The starting design is an 82-residue helical minibinder that rests its first, fourth and fifth helices against a VapC family toxin of a type II toxin-antitoxin system, from a Candidatus Woesearchaeota archaeon. All structures and binding outcomes here are computed, not measured.

Target sequence: MFIDTNIFLEIFLKDKNYVKCEEFIRRLTNKKISFYTSDFIIFSCLLIIKNKLKSTTHMKGFLIFINSIKIEIIRPSLKEMYGAIEFMKKYRLDFDDALIISCMVENNIKSIISYDKHFIKVKEIDVVEP

Starting binder: MSFVELIDLLVEIVKALLKKKGKSSAKSEEGKKKIAKEAVKLLFEVLKERESPEEVKYYEDRLDLDDLINFAVDEIKEILKQ

Predicted complex (target, then binder):
């Protein structure tokens, strides 16, 4: 299952639903579900944690968390970036969301864990909320 | 205990050990690593006292001890710069 930016940030910024979100990830880990994300999501999370918390301690904590869930980190290719532009047009998405979809399709990943309702209209994937 | 709470607890344990042992105990890299290992051991002792066996097992199975030790060494270095 692909993990979106807002899931990581829910946990690390201790947002409204962080307990439910972390418990959901733990349950899937215990079921040995394979996790995926993209390097650009990791970079975005690190920058947001830096900006919101002003804390290299929490940036390092985030990387320890990423390692703890045994997640596969996809590096988007130029093919996936071109595909993202097509998904932007098809579904009227911003580039970040469209790049996620393109990576998922190219890697045969069917499900995304996300709070973003913009994914619901995307026929190629299934959206799971925690 | 959430993951962020566990990280914050490790930082507090590092600070407490440095205060107890004095900054001179952490001058060498070997001294820093010794304190960091003790801090990680204490982290798991606190976890075992506060949390269910299932939650303890989750963290024991998932957390890389070298990641935690290196994190704690880095925190010691930051504290000593102040």
């Amino acid at each position: 299952m692909f993990i979106d930016t807002n899931i990581f940030l829910e946990i690390f910024l201790k947002d409204k639903n962080y307990v439910k979100c972390e418990e959901f990830i733990r349950r899937l880990t215990n079921k040995k579900i394979s996790f995926y994300t993209s390097d650009f999501i990791i970079f975005s999370c690190l920058l947001i944690i830096k900006n919101k918390l002003k804390s290299t301690t929490h940036m390092k904590g985030f990387l320890i968390f990423i390692n703890s869930i045994k997640i596969e980190i996809i590096r988007p290719s130029l093919k996936e970036m071109y595909g993202a532009i097509e998904f932007m047009k098809k579904y009227r998405l911003d580039f970040d969301d469209a790049l996620i979809i393109s990576c998922m399709v190219e890697n045969n990943i069917k499900s995304i864990i996300s709070y973003d309702k913009h994914f619901i209209k995307v026929k190629e994937i299934d959206v799971v909320e925690p | 205990m959430s993951f962020v709470e566990l990280i914050d607890l490790l930082v507090e344990i590092v600070k407490a050990l440095l205060k107890k042992k004095g900054k001179s105990s952490a001058k060498s890299e070997e001294g820093k690593k010794k304190i960091a290992k003790e801090a990680v051991k204490l982290l798991f002792e606190v976890l075992k006292e506060r949390e269910s066996p299932e939650e303890v097992k989750y963290y024991e199975d998932r957390l890389d001890l070298d990641d935690l030790i290196n994190f704690a060494v880095d925190e010691i270095k930051e504290i000593l710069k102040q």

The binder's Phe3 sits on a hydrophobic patch formed by target Phe12, Gly61, Ile64 and Phe65, and its Phe71 lies against target Thr57, Lys60 and Ile64. Around them, acidic binder residues pair with target Lys14, Arg26 and Lys60. Each mutant alters the best binder so far, called the parent, and is compared with it.

## Mutant 1

Serine 2, which grazes target Tyr18, Glu22 and Arg26, goes to aspartate, and aspartate 8, hydrogen-bonded to target His58, to proline. The mutant ranks far worse, and the model cannot place it reliably. Proline probably disrupts the first helix, though either mutation could contribute.

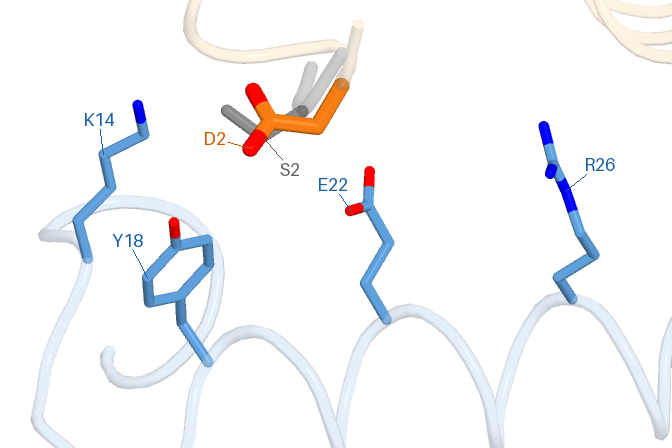
Serine 2 (gray) to aspartate (orange), with target Lys14, Tyr18, Glu22 and Arg26 in blue. Only one of the repeated predictions is pictured each time, with dashes for its possible hydrogen bonds; some don't hold up in repeat predictions, and the text doesn't count them.

## Mutant 2

Tyrosine 58, resting on target Arg26, changes to asparagine, and leucine 63, skimming target Ile64 and Ser68, to phenylalanine. Predicted affinity is far lower. No dependable complex emerges, so contacts cannot explain the loss.

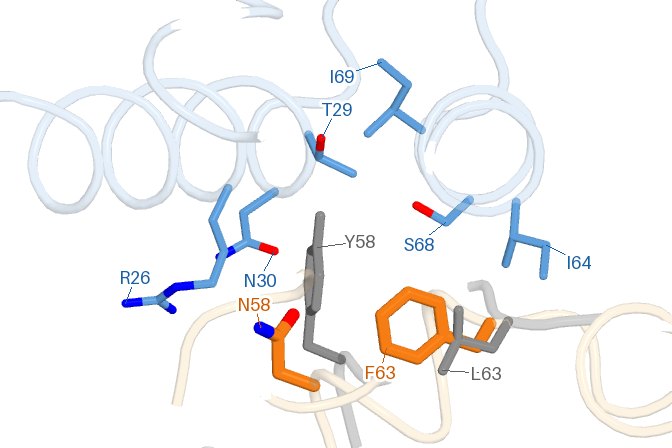
Tyrosine 58 to asparagine and leucine 63 to phenylalanine, with target Arg26, Ile64 and Ser68.

## Mutant 3

Glutamate 5, salt-bridged to target Lys14, changes to arginine. This mutant is predicted to bind worse. Arginine only brushes target Lys14 and Tyr18, and trading an attractive charge for a repulsive one is the likely cost.

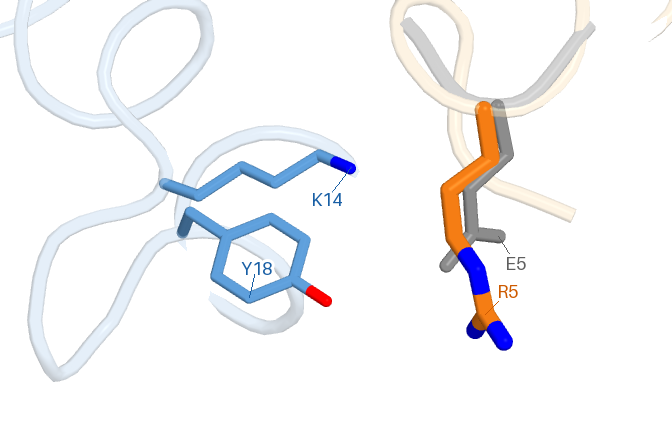
Glutamate 5 to arginine, with target Lys14 and Tyr18.

## Mutant 4

Valine 11, in faint contact with target Thr57, goes to leucine. The result ranks worse. Leucine settles against Thr57, but binder Glu75 loses its packing there and binder Ile7 leaves target Gly61, suggesting that the extra bulk displaces its neighbours.

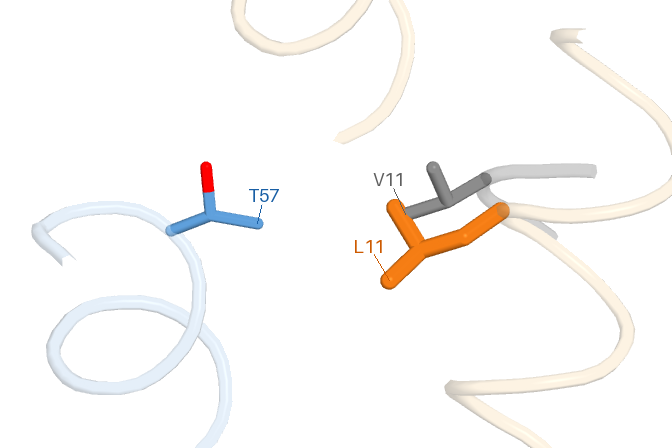
Valine 11 to leucine, beside target Thr57.

## Mutant 5

Tyrosine 58 goes to aspartate and tyrosine 59 to glutamine. Both rings lie against target Arg26, and Tyr59 also hydrogen-bonds to it. Predicted affinity is lower. Asp58 forms a salt bridge with Arg26, while Gln59 has no lasting target contact. A charge pair apparently cannot replace what both rings supply.

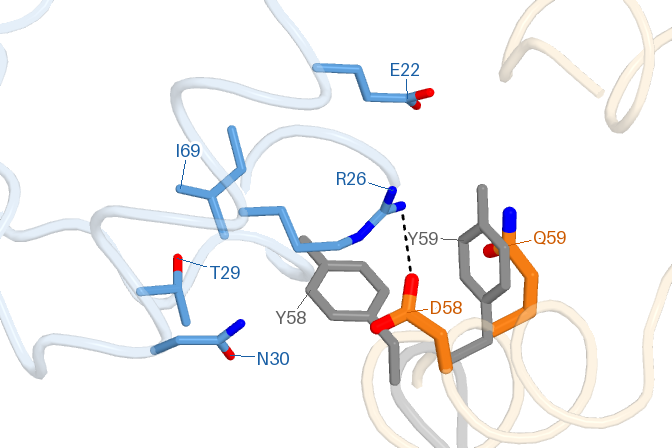
Tyrosine 58 to aspartate and tyrosine 59 to glutamine, around target Arg26.

## Mutant 6

Serine 2, loosely touching target Tyr18, Glu22 and Arg26, goes to tyrosine, and tyrosine 58, on target Arg26, to glutamate. The mutant ranks about the same, and the parent stays. Tyr2 lies against target Val19 and Glu22 and hydrogen-bonds to Glu23. Glu58 keeps the packing on Arg26 and adds a salt bridge, so it may be long enough to stand in for the ring.

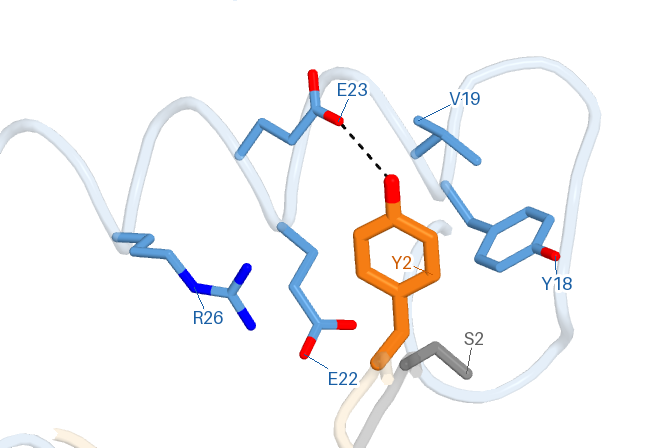
Serine 2 to tyrosine, with target Val19, Glu22 and Glu23.

## Mutant 7

Arginine 62 changes to isoleucine. The arginine leans on target Thr29 and Ser68 and hydrogen-bonds to the Ser68 backbone. Predicted affinity is higher, and this becomes the parent. Isoleucine keeps only the packing on Ser68, so the gain may come from removing a flexible, positive side chain near target Arg26 and Lys70.

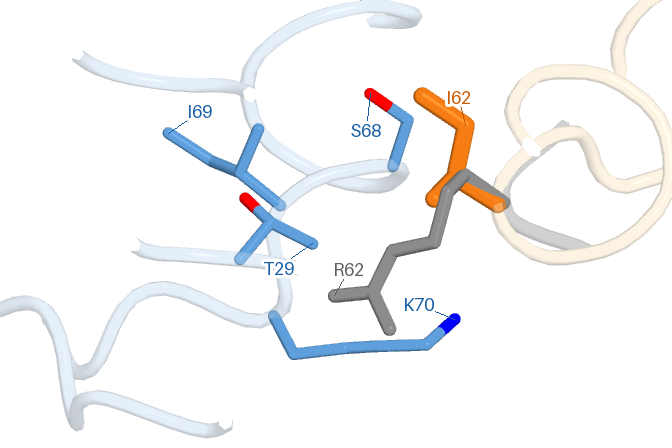
Arginine 62 to isoleucine, with target Thr29, Ser68 and Lys70.

## Mutant 8

Phenylalanine 3, seated on target Phe12, Ile64 and Phe65, goes to methionine, and leucine 68, just reaching target Ile64, to arginine. By the model, binding is far less likely, and the binder's placement is uncertain. Losing the ring and bringing a charge to a hydrophobic patch are both plausible causes.

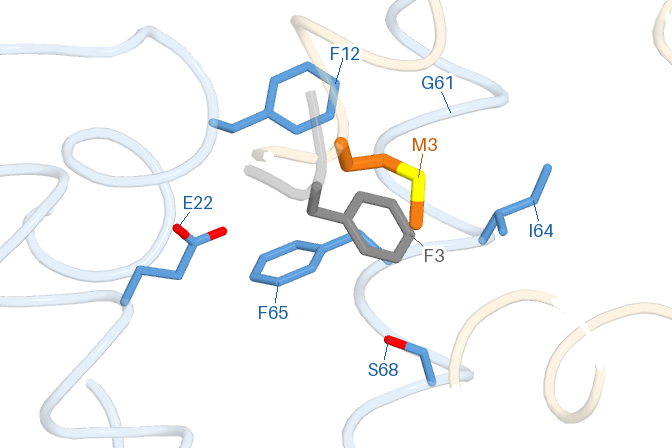
Phenylalanine 3 to methionine, with target Phe12, Ile64 and Phe65.

## Mutant 9

Glutamate 5, paired with target Lys14, changes to glutamine, and tyrosine 58, against target Arg26 and Thr29, to alanine. The mutant ranks far worse and yields no trustworthy complex. Removing a charge pair and a broad packing surface together is probably too much.

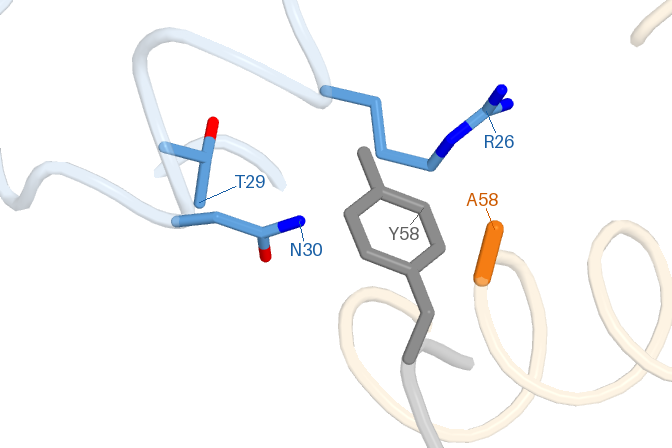
Tyrosine 58 to alanine, with target Arg26, Thr29 and Asn30.

## Mutant 10

Glutamate 5, paired with target Lys14, changes to aspartate, and aspartate 64, grazing target Asn67, to glutamate. This mutant is predicted to bind better, and both mutations carry forward. Asp5 keeps the salt bridge, while Glu64 lightly touches target Asn67 and Lys70. Better-placed negative charges may explain the gain, but neither mutation is tested alone.

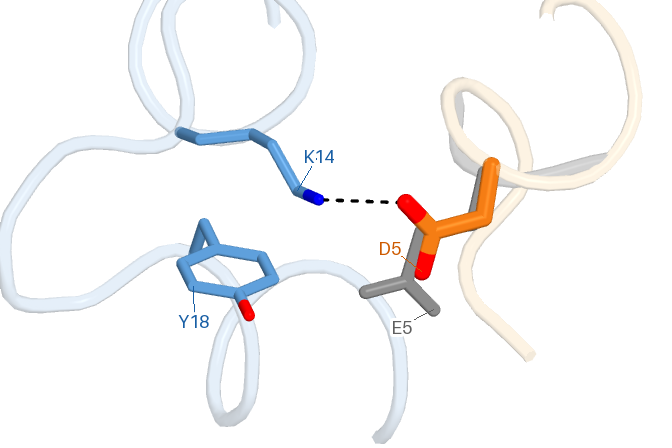
Glutamate 5 to aspartate, with target Lys14 and Tyr18.

## Mutant 11

Valine 4, against target Phe12 and Lys14, goes to methionine, and aspartate 61, with no persistent target contact, to glutamate. Predicted affinity is lower. Met4 keeps both partners and adds target His58, while Glu61 stays unengaged, so the contacts offer no clear reason.

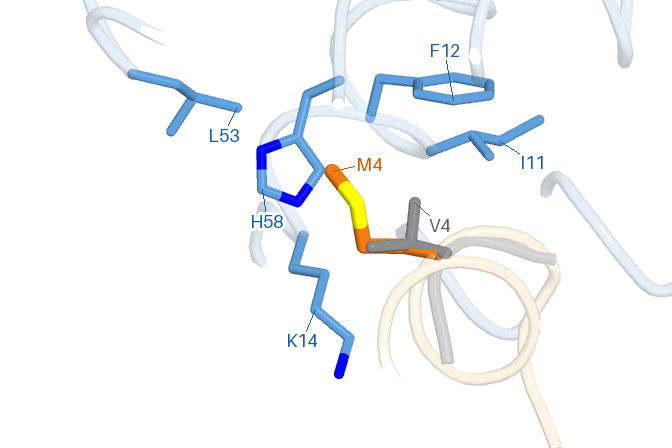
Valine 4 to methionine, with target Phe12, Lys14 and His58.

## Mutant 12

Glutamate 78, which has no regular target partner, changes to aspartate. Predicted affinity is essentially unchanged, so the parent stays. Asp78 gains a salt bridge to target Lys60, perhaps redundant because binder Asp74 already supplies one.

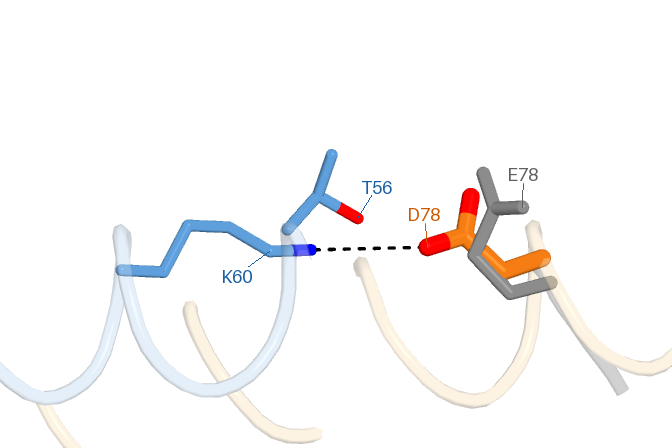
Glutamate 78 to aspartate, with target Thr56 and Lys60.

## Mutant 13

Valine 46, which does not engage the target, goes to threonine, and aspartate 74, salt-bridged to target Lys60, to serine. The mutant ranks better and becomes the parent. Ser74 hydrogen-bonds to Lys60, which now pairs with binder Glu75. That arrangement may suit the lysine, although Thr46, still off the interface, could contribute indirectly.

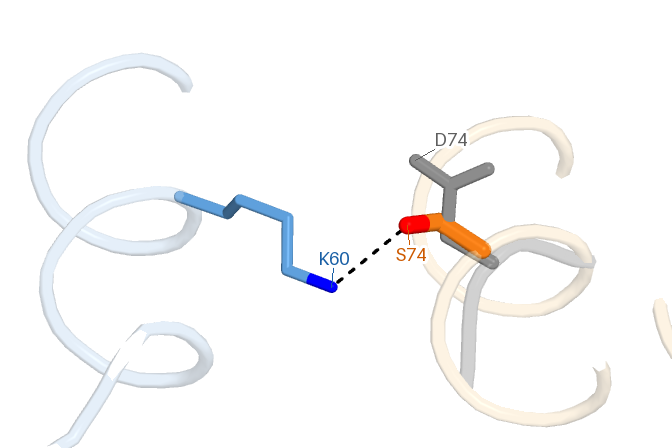
Aspartate 74 to serine, beside target Lys60.

## Mutant 14

Aspartate 5, paired with target Lys14, goes to glutamine, and aspartate 8, hydrogen-bonded to target His58, to tyrosine. The model finds this mutant less likely to bind. Tyr8 hydrogen-bonds to target Ser55 and His58 and rests on Thr57 and His58, but Gln5 scarcely reaches Lys14. The lost salt bridge may outweigh the additions.

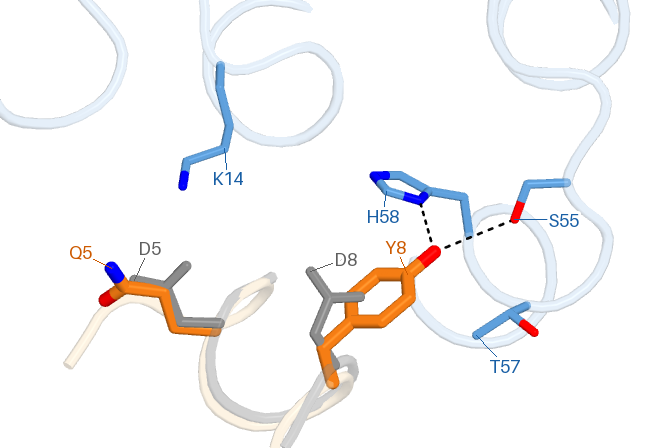
Aspartate 5 to glutamine and aspartate 8 to tyrosine, with target Lys14, Ser55, Thr57 and His58.

## Mutant 15

Glutamate 55, lying along target Arg26, changes to arginine, and isoleucine 62, on target Ser68, to glutamine. The pair ranks worse. Gln62 stays on Ser68 and hydrogen-bonds to its backbone, while Arg55 puts a positive charge against Arg26, making repulsion the likelier cause.

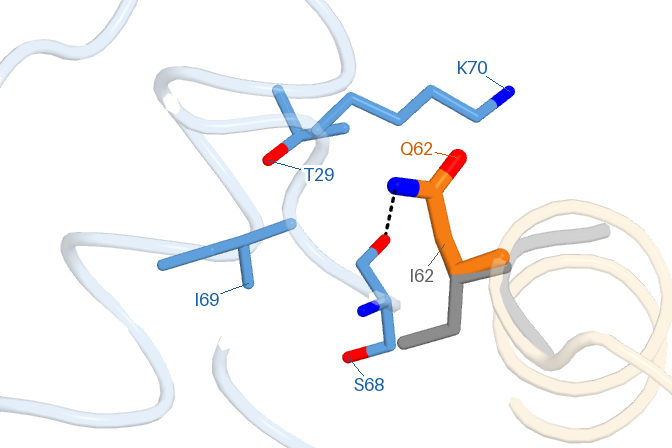
Isoleucine 62 to glutamine, with target Thr29, Ser68 and Lys70.

## Mutant 16

Isoleucine 62, on target Ser68, changes to histidine. The mutant ranks about level with the parent and is not kept. Histidine leans on target Thr29 instead, and binder Tyr58 gains target Asn30, suggesting that position 62 accommodates different, largely uncharged shapes.

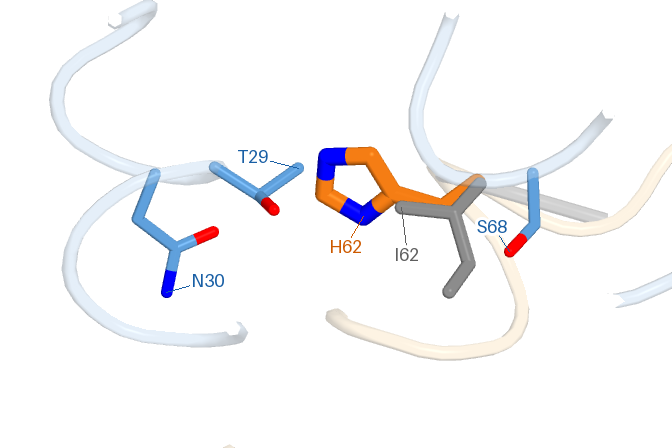
Isoleucine 62 to histidine, with target Thr29, Asn30 and Ser68.

## Mutant 17

Leucine 63, skimming target Ile64 and Ser68, goes to phenylalanine, and glutamate 78 to tyrosine. In this parent, Glu78 hydrogen-bonds to target Thr56 and pairs with Lys60. The mutant is predicted to bind worse. Phe63 sits against Ile64, but Tyr78 holds neither polar contact, which plausibly costs more than the new packing returns.

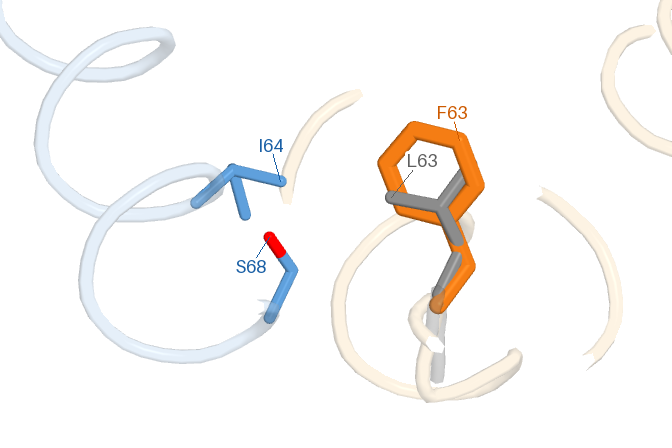
Leucine 63 to phenylalanine, with target Ile64 and Ser68.

## Mutant 18

Glutamate 55, on target Arg26, and glutamate 75, bonded to target Thr57 and Lys60, both change to tryptophan. Predicted affinity is far lower. Trp55 spreads over target Glu22, Glu23 and Arg26, while Trp75 merely brushes Thr57. Losing two acids beside positive target residues, along with the Thr57 hydrogen bond, is a likely reason.

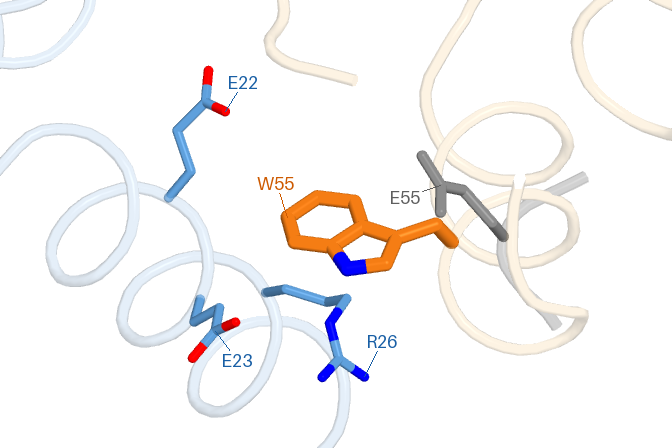
Glutamate 55 to tryptophan, with target Glu22, Glu23 and Arg26.

## The final design and what the target wants

The best design is mutant 13, which ranks far better than the start and has a confidently predicted interface. It carries glutamate 5 to aspartate, valine 46 to threonine, arginine 62 to isoleucine, aspartate 64 to glutamate and aspartate 74 to serine.

Final binder: MSFVDLIDLLVEIVKALLKKKGKSSAKSEEGKKKIAKEAVKLLFETLKERESPEEVKYYEDILELDDLINFAVSEIKEILKQ

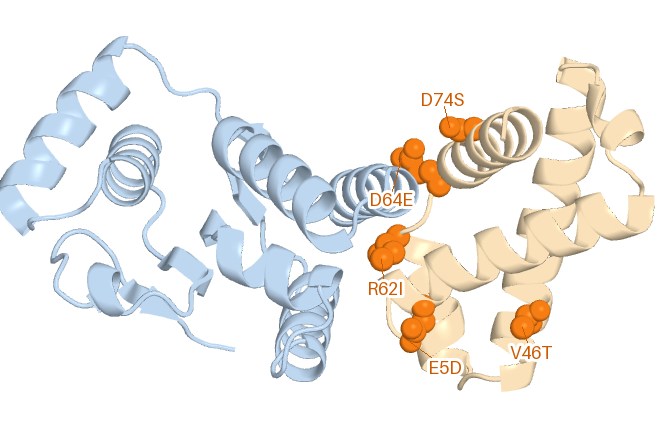
The final complex, with the target pale blue, the binder pale orange and side chains that differ from the start as orange spheres.

The predictions favor a hydrophobic centre edged with acids. Binder Phe3, Val4, Ile7 and Phe71 cover the target surface around Phe12, Gly61, Ile64 and Phe65. At the edge, binder Asp5 pairs with target Lys14, Glu64 with target Lys70, and Glu75 and Glu78 with target Lys60. Binder Asp8, Asp67 and Ser74 add hydrogen bonds to target His58, Asn67 and Lys60, respectively. Binder position 58 appears to need enough length to lie along target Arg26, and position 62 a largely uncharged side chain such as isoleucine.

The predictions disfavor arginine at binder positions 5, 55, 62 and 68, proline in the first helix, added bulk at 4 and 11, and aromatic replacements for the acids at 75 and 78. Of these, only the warnings at 5, 11 and 62 rest on single mutations. Larger side chains often add contacts without raising predicted affinity, so the model favors preserving the existing packing and matching the target's positive charges.